Interviewer: The target is a GAF domain-containing protein from Tumebacillus.

Target sequence: MLHVHTRIQRELDRLRTEIEVDFVAIALTDPTEHVIRFRFVSGNRNDRYKRIVLRPGKGLAGTVIRMGRPLLMQFTEPKSLDDPREYSILLAEGLKSLVGVPMEADGGCVPSMMLVGCRSYREFSNEDVARILAKANELRAWIHRHDFPVYSKEKGHEGVNP

Starting nanobody binder, numbered sequentially along the chain: QVQLVESGGGLVQAGGSLRLSCAASGLTFSDYYMGWFRQAPGKEREFVAAITFDGSTNYADSVKGRFTISRDNSKNTQYLQMNSLKPEDTAVYYCAASQYIRIGNSTLYDYWGQGTQVTVSS

The two are predicted to dock like this:
Amino acid sequence: MLHVHTRIQRELDRLRTEIEVDFVAIALTDPTEHVIRFRFVSGNRNDRYKRIVLRPGKGLAGTVIRMGRPLLMQFTEPKSLDDPREYSILLAEGLKSLVGVPMEADGGCVPSMMLVGCRSYREFSNEDVARILAKANELRAWIHRHDFPVYSKEKGHEGVNP
Amino acid sequence: QVQLVESGGGLVQAGGSLRLSCAASGLTFSDYYMGWFRQAPGKEREFVAAITFDGSTNYADSVKGRFTISRDNSKNTQYLQMNSLKPEDTAVYYCAASQYIRIGNSTLYDYWGQGTQVTVSS
């Protein structure tokens, strides 16, 4: 548990450096409460992510999980958002551009997504998205195999096949 | 082999209406995030409106309440209904398609139409 958390954190820190972004996060769906929470972050400038709770289909993370497709967001001014509450991580971290990718559920794992973002304007190419998606898929197996005590409900008989 | 073709542009007086259409060949609209952009002379291309895979819509603040995006997946066509037109709406309007959801002023869509001119006279 603690060992896996540290490994996931290390991989996020590495990814942030390799793709030269300011912020990386993983959000997980809690199947019992049907809410989405950020469980892992790298490059955060504060702890506000811990208080962000999203409903399914709401906000950036909820949309990525609902659609199962990458989402790219680029703004020059944060105030142009329709409903700032739906994009709370963007406001909390001062992000002006980001990519969210689904971490596809395979064999009954909790739906999740990875977000990367910059505090300046940046265009993310399809090649950038493919790199981010590949890393997200690598990390999915680790999240699959290990329930996390704070945000996961232990089912005792996970349907996930390693 | 993908083509997006805009139509319905023209000259209109301020306060008038136009309806733009974008017909696609070589792709299925229900598989793509569809959008409209515009570019005025001497300005950068800017986002106008988009419609997601499930029909949800998103609008630039400058057009919200005046413009309506819609699509007819059976005809592989999307529409931009433009009401209460202002001289500031004068631009070339472009249809665009992306395999990914895009929010904001990104121009890295996968496919673009040729554009249709909209001119709003005062």
């Amino acid at each position: 548990m603690l060992h896996v958390h540290t490994r996931i954190q290390r991989e996020l820190d590495r990814l942030r450096t390799e793709i030269e972004v300011d912020f990386v996060a993983i959000a997980l769906t809690d199947p019992t409460e049907h809410v989405i929470r950020f469980r892992f972050v790298s490059g955060n400038r504060n702890d506000r992510y811990k208080r962000i709770v999203l409903r399914p289909g709401k906000g950036l993370a909820g949309t990525v999980i609902r659609m199962g497709r990458p989402l790219l967001m680029q703004f020059t001014e944060p105030k142009s958002l329709d409903d700032p509450r739906e994009y709370s991580i963007l406001l909390a971290e001062g992000l002006k551009s980001l990519v969210g990718v689904p971490m596809e559920a395979d064999g009954g794992c909790v739906p999740s997504m990875m977000l990367v973002g910059c505090r300046s304007y940046r265009e993310f190419s399809n090649e950038d998205v493919a790199r981010i998606l590949a890393k997200a898929n690598e990390l999915r197996a680790w999240i699959h195999r290990h329930d996390f005590p704070v945000y996961s409900k232990e089912k005792g008989h996970e349907g996930v096949n390693p | 082999q993908v083509q997006l073709v805009e139509s319905g542009g023209g000259l209109v007086q301020a306060g008038g209406s136009l309806r733009l259409s974008c017909a696609a060949s070589g792709l299925t609209f229900s598989d793509y995030y569809m959008g409209w952009f515009r570019q005025a002379p001497g300005k950068e291309r800017e986002f106008v409106a988009a419609i997601t895979f499930d029909g949800s819509t998103n609008y630039a603040d400058s057009v919200k309440g005046r413009f309506t995006i819609s699509r007819d997946n059976s005809k592989n066509t999307q529409y931009l209904q433009m009401n209460s037109l202002k001289p500031e709406d004068t631009a070339v309007y472009y249809c665009a398609a992306s395999q990914y959801i895009r929010i904001g002023n990104s121009t890295l869509y996968d496919y673009w139409g040729q554009g249709t001119q909209v001119t709003v006279s005062s």

Designer: All structures and outcomes here are computed predictions, not measurements, and real binding may differ.

Interviewer: The first round is N58V, in the binder's CDR2, where the asparagine has no steady hold on the target. What's the likely effect?

Designer: Likely no real change in binding. Valine makes no lasting contact either, so trading polar for hydrophobic seems to matter little here. The starting design remains the incumbent.

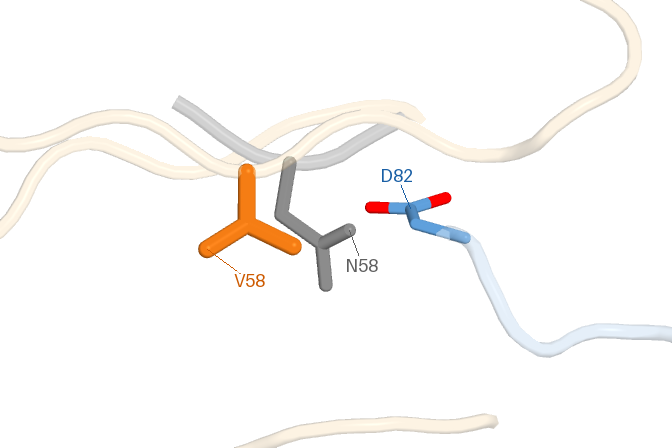
N58V near target D82, with the old side chain gray, the new one orange and target residues blue. The close-ups each come from a single predicted structure, whose polar contacts are dashed; the text goes by what most predictions agree on, which may be fewer bonds.

Interviewer: In CDR1, binder Y32 only grazes target R69. What happens to affinity with Y32F?

Designer: Predicted affinity holds steady. The faint contact fades, suggesting that the tyrosine hydroxyl contributes little. Y32 stays.

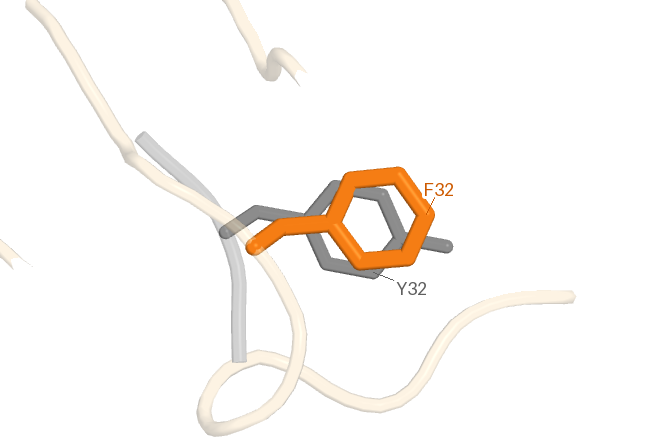
Y32F, with no target residue near enough to draw.

Interviewer: Binder L108, in CDR3, lies against target E123. How does binding shift, if at all, with L108Q?

Designer: It shifts upward in the model, giving a new incumbent. Glutamine rests on the same residue, so the contacts don't explain the gain. A polar amide may simply be a better neighbor for a charged glutamate.

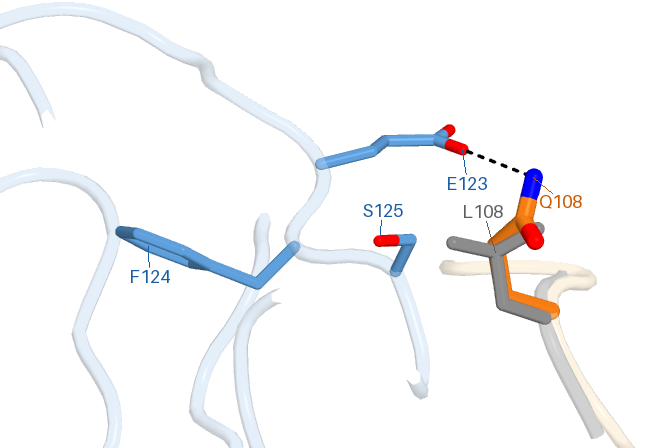
L108Q beside target E123, F124 and S125.

Interviewer: Binder Y32 brushes target R69, while D54 in CDR2 forms a salt bridge with target R66 and leans on M67. Is Y32N/D54N a stronger binder?

Designer: No, it's predicted to be weaker. N32 has no stable contact, N54 keeps target M67 but loses the salt bridge, and binder F53 slips off M67. Removing the charge opposite an arginine is a plausible cause, though neither mutation is tested alone. Both are dropped.

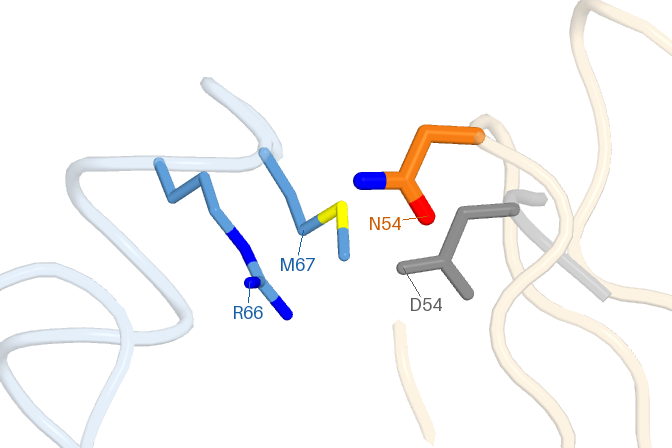
D54N with target R66 and M67.

Interviewer: Binder G104, in CDR3, lightly touches target Q74 and F75. What's the expected outcome of G104I relative to the incumbent?

Designer: Binding is likely much impaired, and glycine stays. The model can't place this variant reliably, so there are no new contacts to interpret. A branched side chain may not fit, or the loop may need a backbone shape that glycine adopts easily.

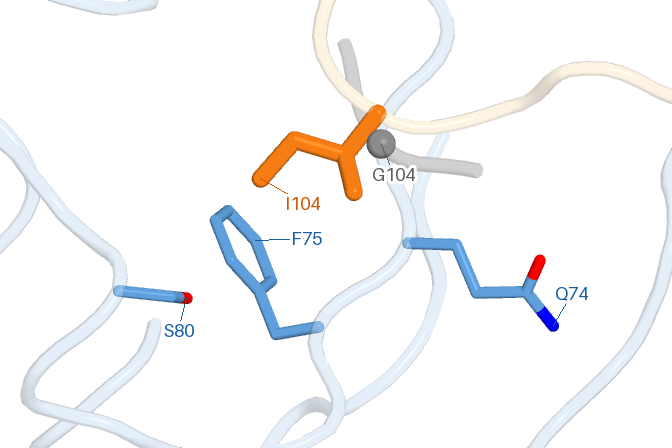
G104I near target Q74, F75 and S80.

Interviewer: The binder's F53, in CDR2, rests on target M67 and R69. Is the design improved by F53P?

Designer: It appears not; predicted binding worsens, so F53 remains. Proline holds neither residue. Elsewhere, binder K64 loses a salt bridge with target D82, and binder Y100 leaves target N126. The ring probably supplies a broad surface for methionine and arginine to lie against, and proline may also distort the loop.

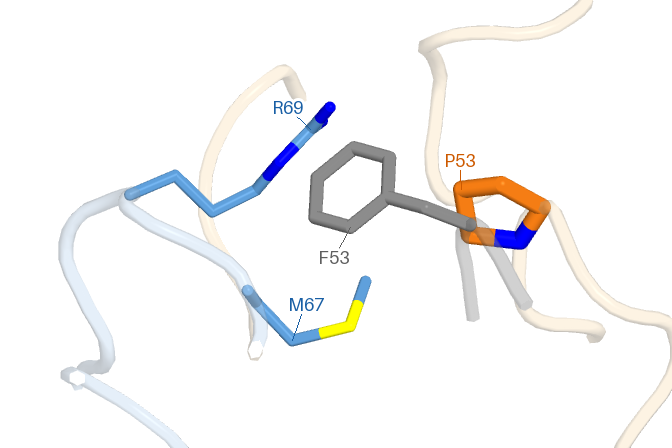
F53P with target M67 and R69.

Interviewer: In CDR3, binder Y100 sits against target P70, L72, N126 and V129, and binder D110 hydrogen-bonds to that same N126. What's the likely effect of Y100H/D110N?

Designer: Likely a loss in binding, and neither is kept. Histidine retains the hydrophobic partners but not target N126, which N110 only skims. Binder T52 gains contact with target M67. The looser grip on N126 may be the cost, but it can't be assigned to either mutation.

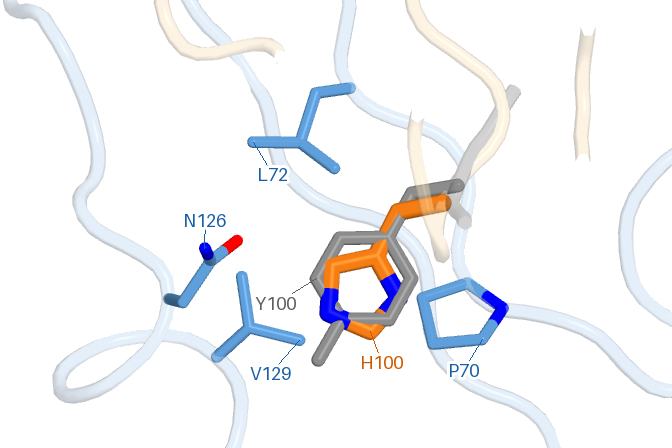
Y100H among target P70, L72, N126 and V129.

Interviewer: Binder N105, in CDR3, makes a backbone hydrogen bond with target Q74 and also bonds to T76. What happens to affinity with N105P?

Designer: Predicted affinity rises, and this becomes the incumbent. Yet proline only brushes target Q74, T76 and Y121, and the bridge from binder K64 to target D82 disappears. The contacts don't account for the gain. Proline restricts the backbone, so it may hold CDR3 in a shape suited to binding.

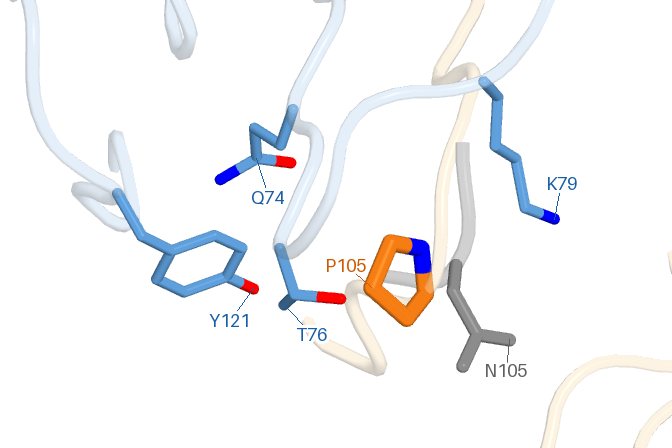
N105P near target Q74, T76, K79 and Y121.

Interviewer: Binder F53 still lies on target M67 and R69. How does binding shift with F53Y?

Designer: It doesn't shift appreciably in the prediction, so phenylalanine stays. Tyrosine keeps the same partners. Taken with the proline result, this suggests that the aromatic ring matters and the hydroxyl adds little.

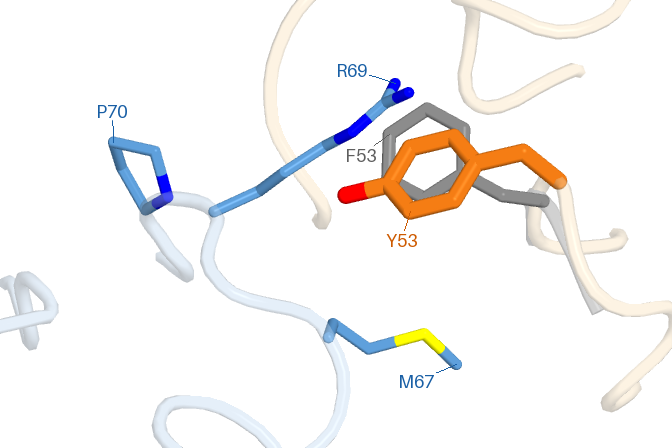
F53Y beside target M67, R69 and P70.

Interviewer: Binder Y100 covers target P70, L72, N126 and V129. Is Y100I a stronger binder?

Designer: No, it's expected to be far weaker and is set aside. Isoleucine keeps target P70 and V129 and picks up L71, but loses L72 and N126. Binder Q108 gains target S125. Hydrophobicity alone seems insufficient: tyrosine's long, flat ring probably spans a patch that neither isoleucine nor the smaller histidine fully covers.

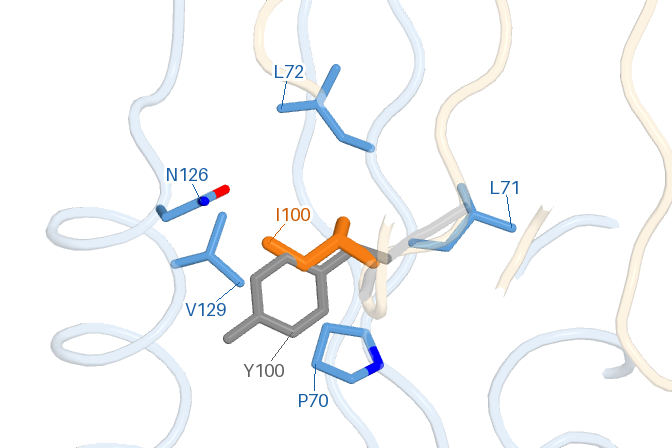
Y100I with target P70, L71, L72, N126 and V129.

Interviewer: In the binder's CDR3, S106 hydrogen-bonds to target E123, and D110 to target N126. What's the expected outcome of S106T/D110Y against the incumbent?

Designer: Binding is likely severely impaired, so both are discarded. No trustworthy arrangement of the complex emerges. Added bulk could disrupt either polar contact, but the two effects can't be separated.

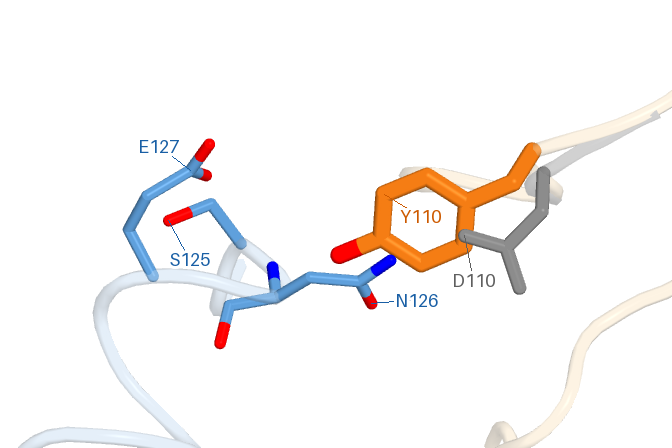
D110Y laid onto the earlier design's pose, near target S125, N126 and E127.

Interviewer: Take that serine again, with its hydrogen bond to target E123. Is the binder improved by S106N?

Designer: It appears not; modelled binding worsens, and serine is retained. Asparagine loses the bond and merely grazes target Q74. A short hydroxyl side chain seems to meet the glutamate at a distance and angle that the longer amide can't match.

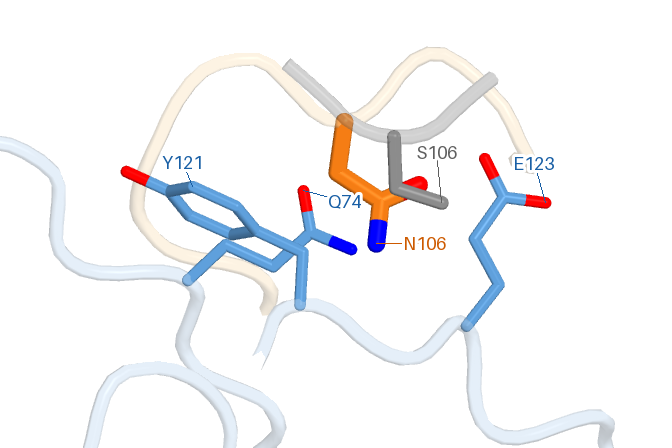
S106N near target Q74, Y121 and E123.

Interviewer: Binder T52, in CDR2, has no lasting target contact. I103, in CDR3, pairs its backbone with target L72 and Q74 and rests on M73. What's the likely effect of T52S/I103L?

Designer: Likely a gain in binding, and both enter the incumbent. Serine just brushes target M67. Leucine preserves the backbone pairing and lies against target L71 as well as M73. Branching farther from the backbone may help it fit that hydrophobic strand, although the serine could also contribute.

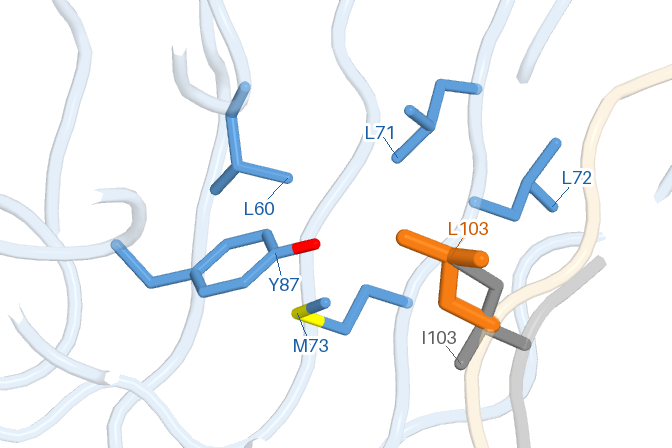
I103L among target L60, L71, L72, M73 and Y87.

Interviewer: Binder N58 now grazes target D82, while L103 lies on target L71 and M73 and bonds through its backbone to L72 and Q74. What happens to affinity with N58R/L103Y?

Designer: Predicted affinity rises, and the pair is carried forward. Tyrosine keeps leucine's contacts, and arginine still only skims target D82, so no new contact explains it. The ring might cover the strand more fully, or the positive charge might favor the nearby aspartate. Neither mutation can take sole credit.

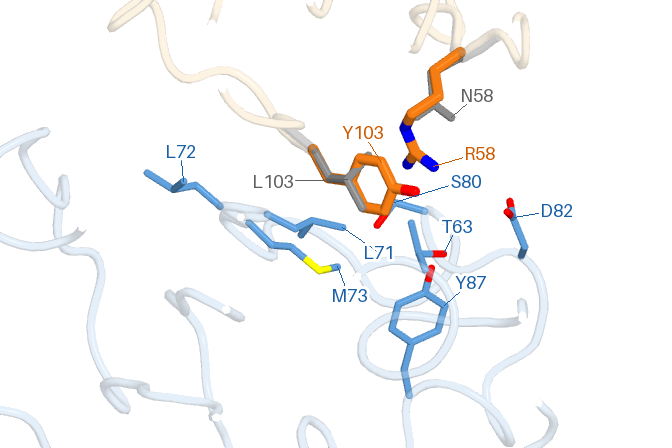
L103Y and N58R with target T63, L71, L72, M73, S80, D82 and Y87.

Interviewer: Binder G104 sits in light contact with target Q74. How does binding shift with G104N?

Designer: It shifts sharply downward in the model, so glycine remains. Asparagine brushes target M73, Q74, F75 and S80, while binder Y103 loses its backbone bond to Q74 and binder S106 its bond to target E123. Since polar and hydrophobic replacements both fare badly, the loop probably needs glycine's small size or backbone freedom.

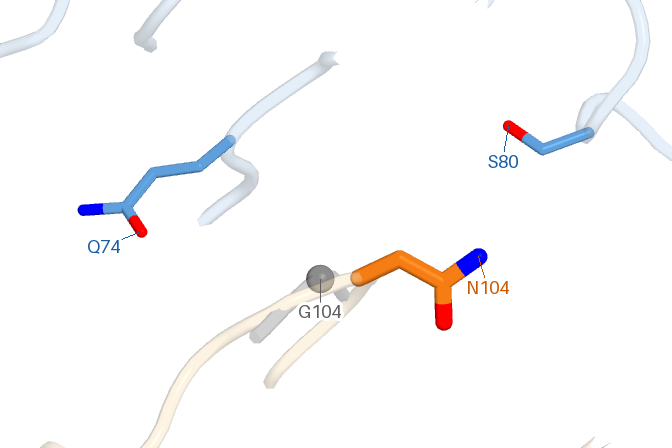
G104N beside target Q74 and S80.

Interviewer: Binder D31, in CDR1, makes a backbone hydrogen bond to target R69, and R102, in CDR3, lightly touches target L72 and N126. Is D31Q/R102T a stronger binder?

Designer: No, it's predicted to be much weaker, and the incumbent stands. Q31 keeps the backbone bond, and T102 grazes only target L72. The binder's CDR3 contacts rearrange: T107 bonds to target E123 and Q108 meets target L72, but Y103 loses its backbone bond to target Q74, P105 leaves target T76, and S106 releases E123. The arginine may support the loop's shape, or the lost negative charge near target R69 may matter. This round can't tell them apart.

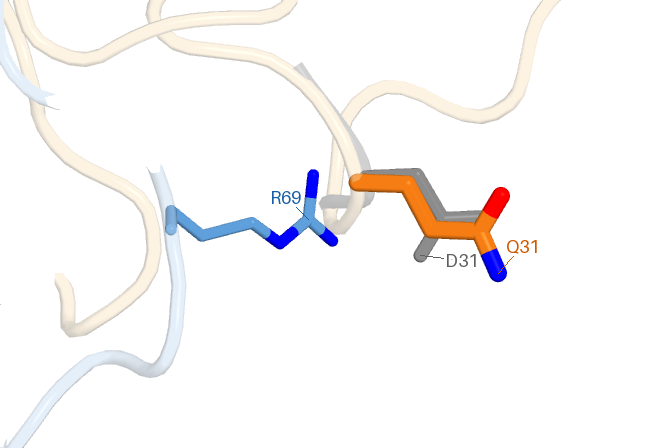
D31Q next to target R69.

Interviewer: Which design is best overall?

Designer: The one carrying T52S/N58R/I103Y/N105P/L108Q. It is predicted to bind far better than the starting nanobody, with a confidently modelled interface.

Its sequence is: QVQLVESGGGLVQAGGSLRLSCAASGLTFSDYYMGWFRQAPGKEREFVAAISFDGSTRYADSVKGRFTISRDNSKNTQYLQMNSLKPEDTAVYYCAASQYIRYGPSTQYDYWGQGTQVTVSS

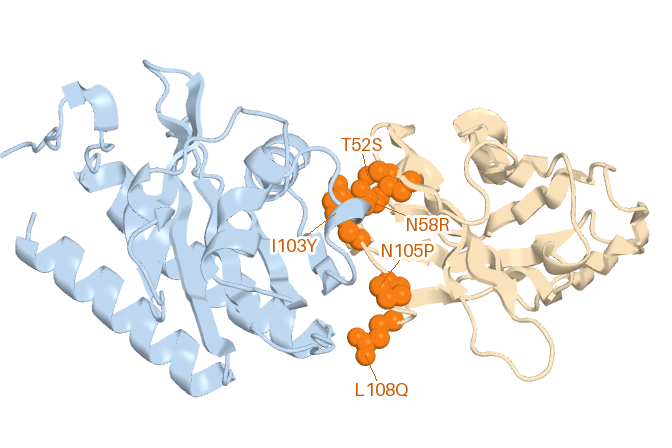
The whole final complex, with the target pale blue, the binder pale orange and side chains that differ from the start as orange spheres.

Interviewer: What does this target want from a binder?

Designer: The predictions favor a CDR3 running along the target's strand from L71 to Q74. Binder I101 and Y103 pair their backbones with target P70, L72 and Q74, while their side chains cover M67, L71 and M73. Binder position 100 favors tyrosine, reaching from target P70 and L72 to N126 and V129. Further along the binder, the preference is for glycine at 104, proline at 105, and serine at 106 and glutamine at 108 facing target E123, with D110 kept opposite target N126.

At the target's helix, the model favors an aromatic ring at binder 53 over M67, and probably an acid at 54 against R66. Binder D31 adds a backbone bond to target R69. The binder's S52, R58 and Y103 arrive in paired mutations, so their separate value is uncertain.

The changes to avoid in the binder are adding a side chain at 104, removing the ring at 53 or 100, and enlarging S106. Replacing D31, D54, R102 or D110 also looks risky, though that evidence comes only from pairs.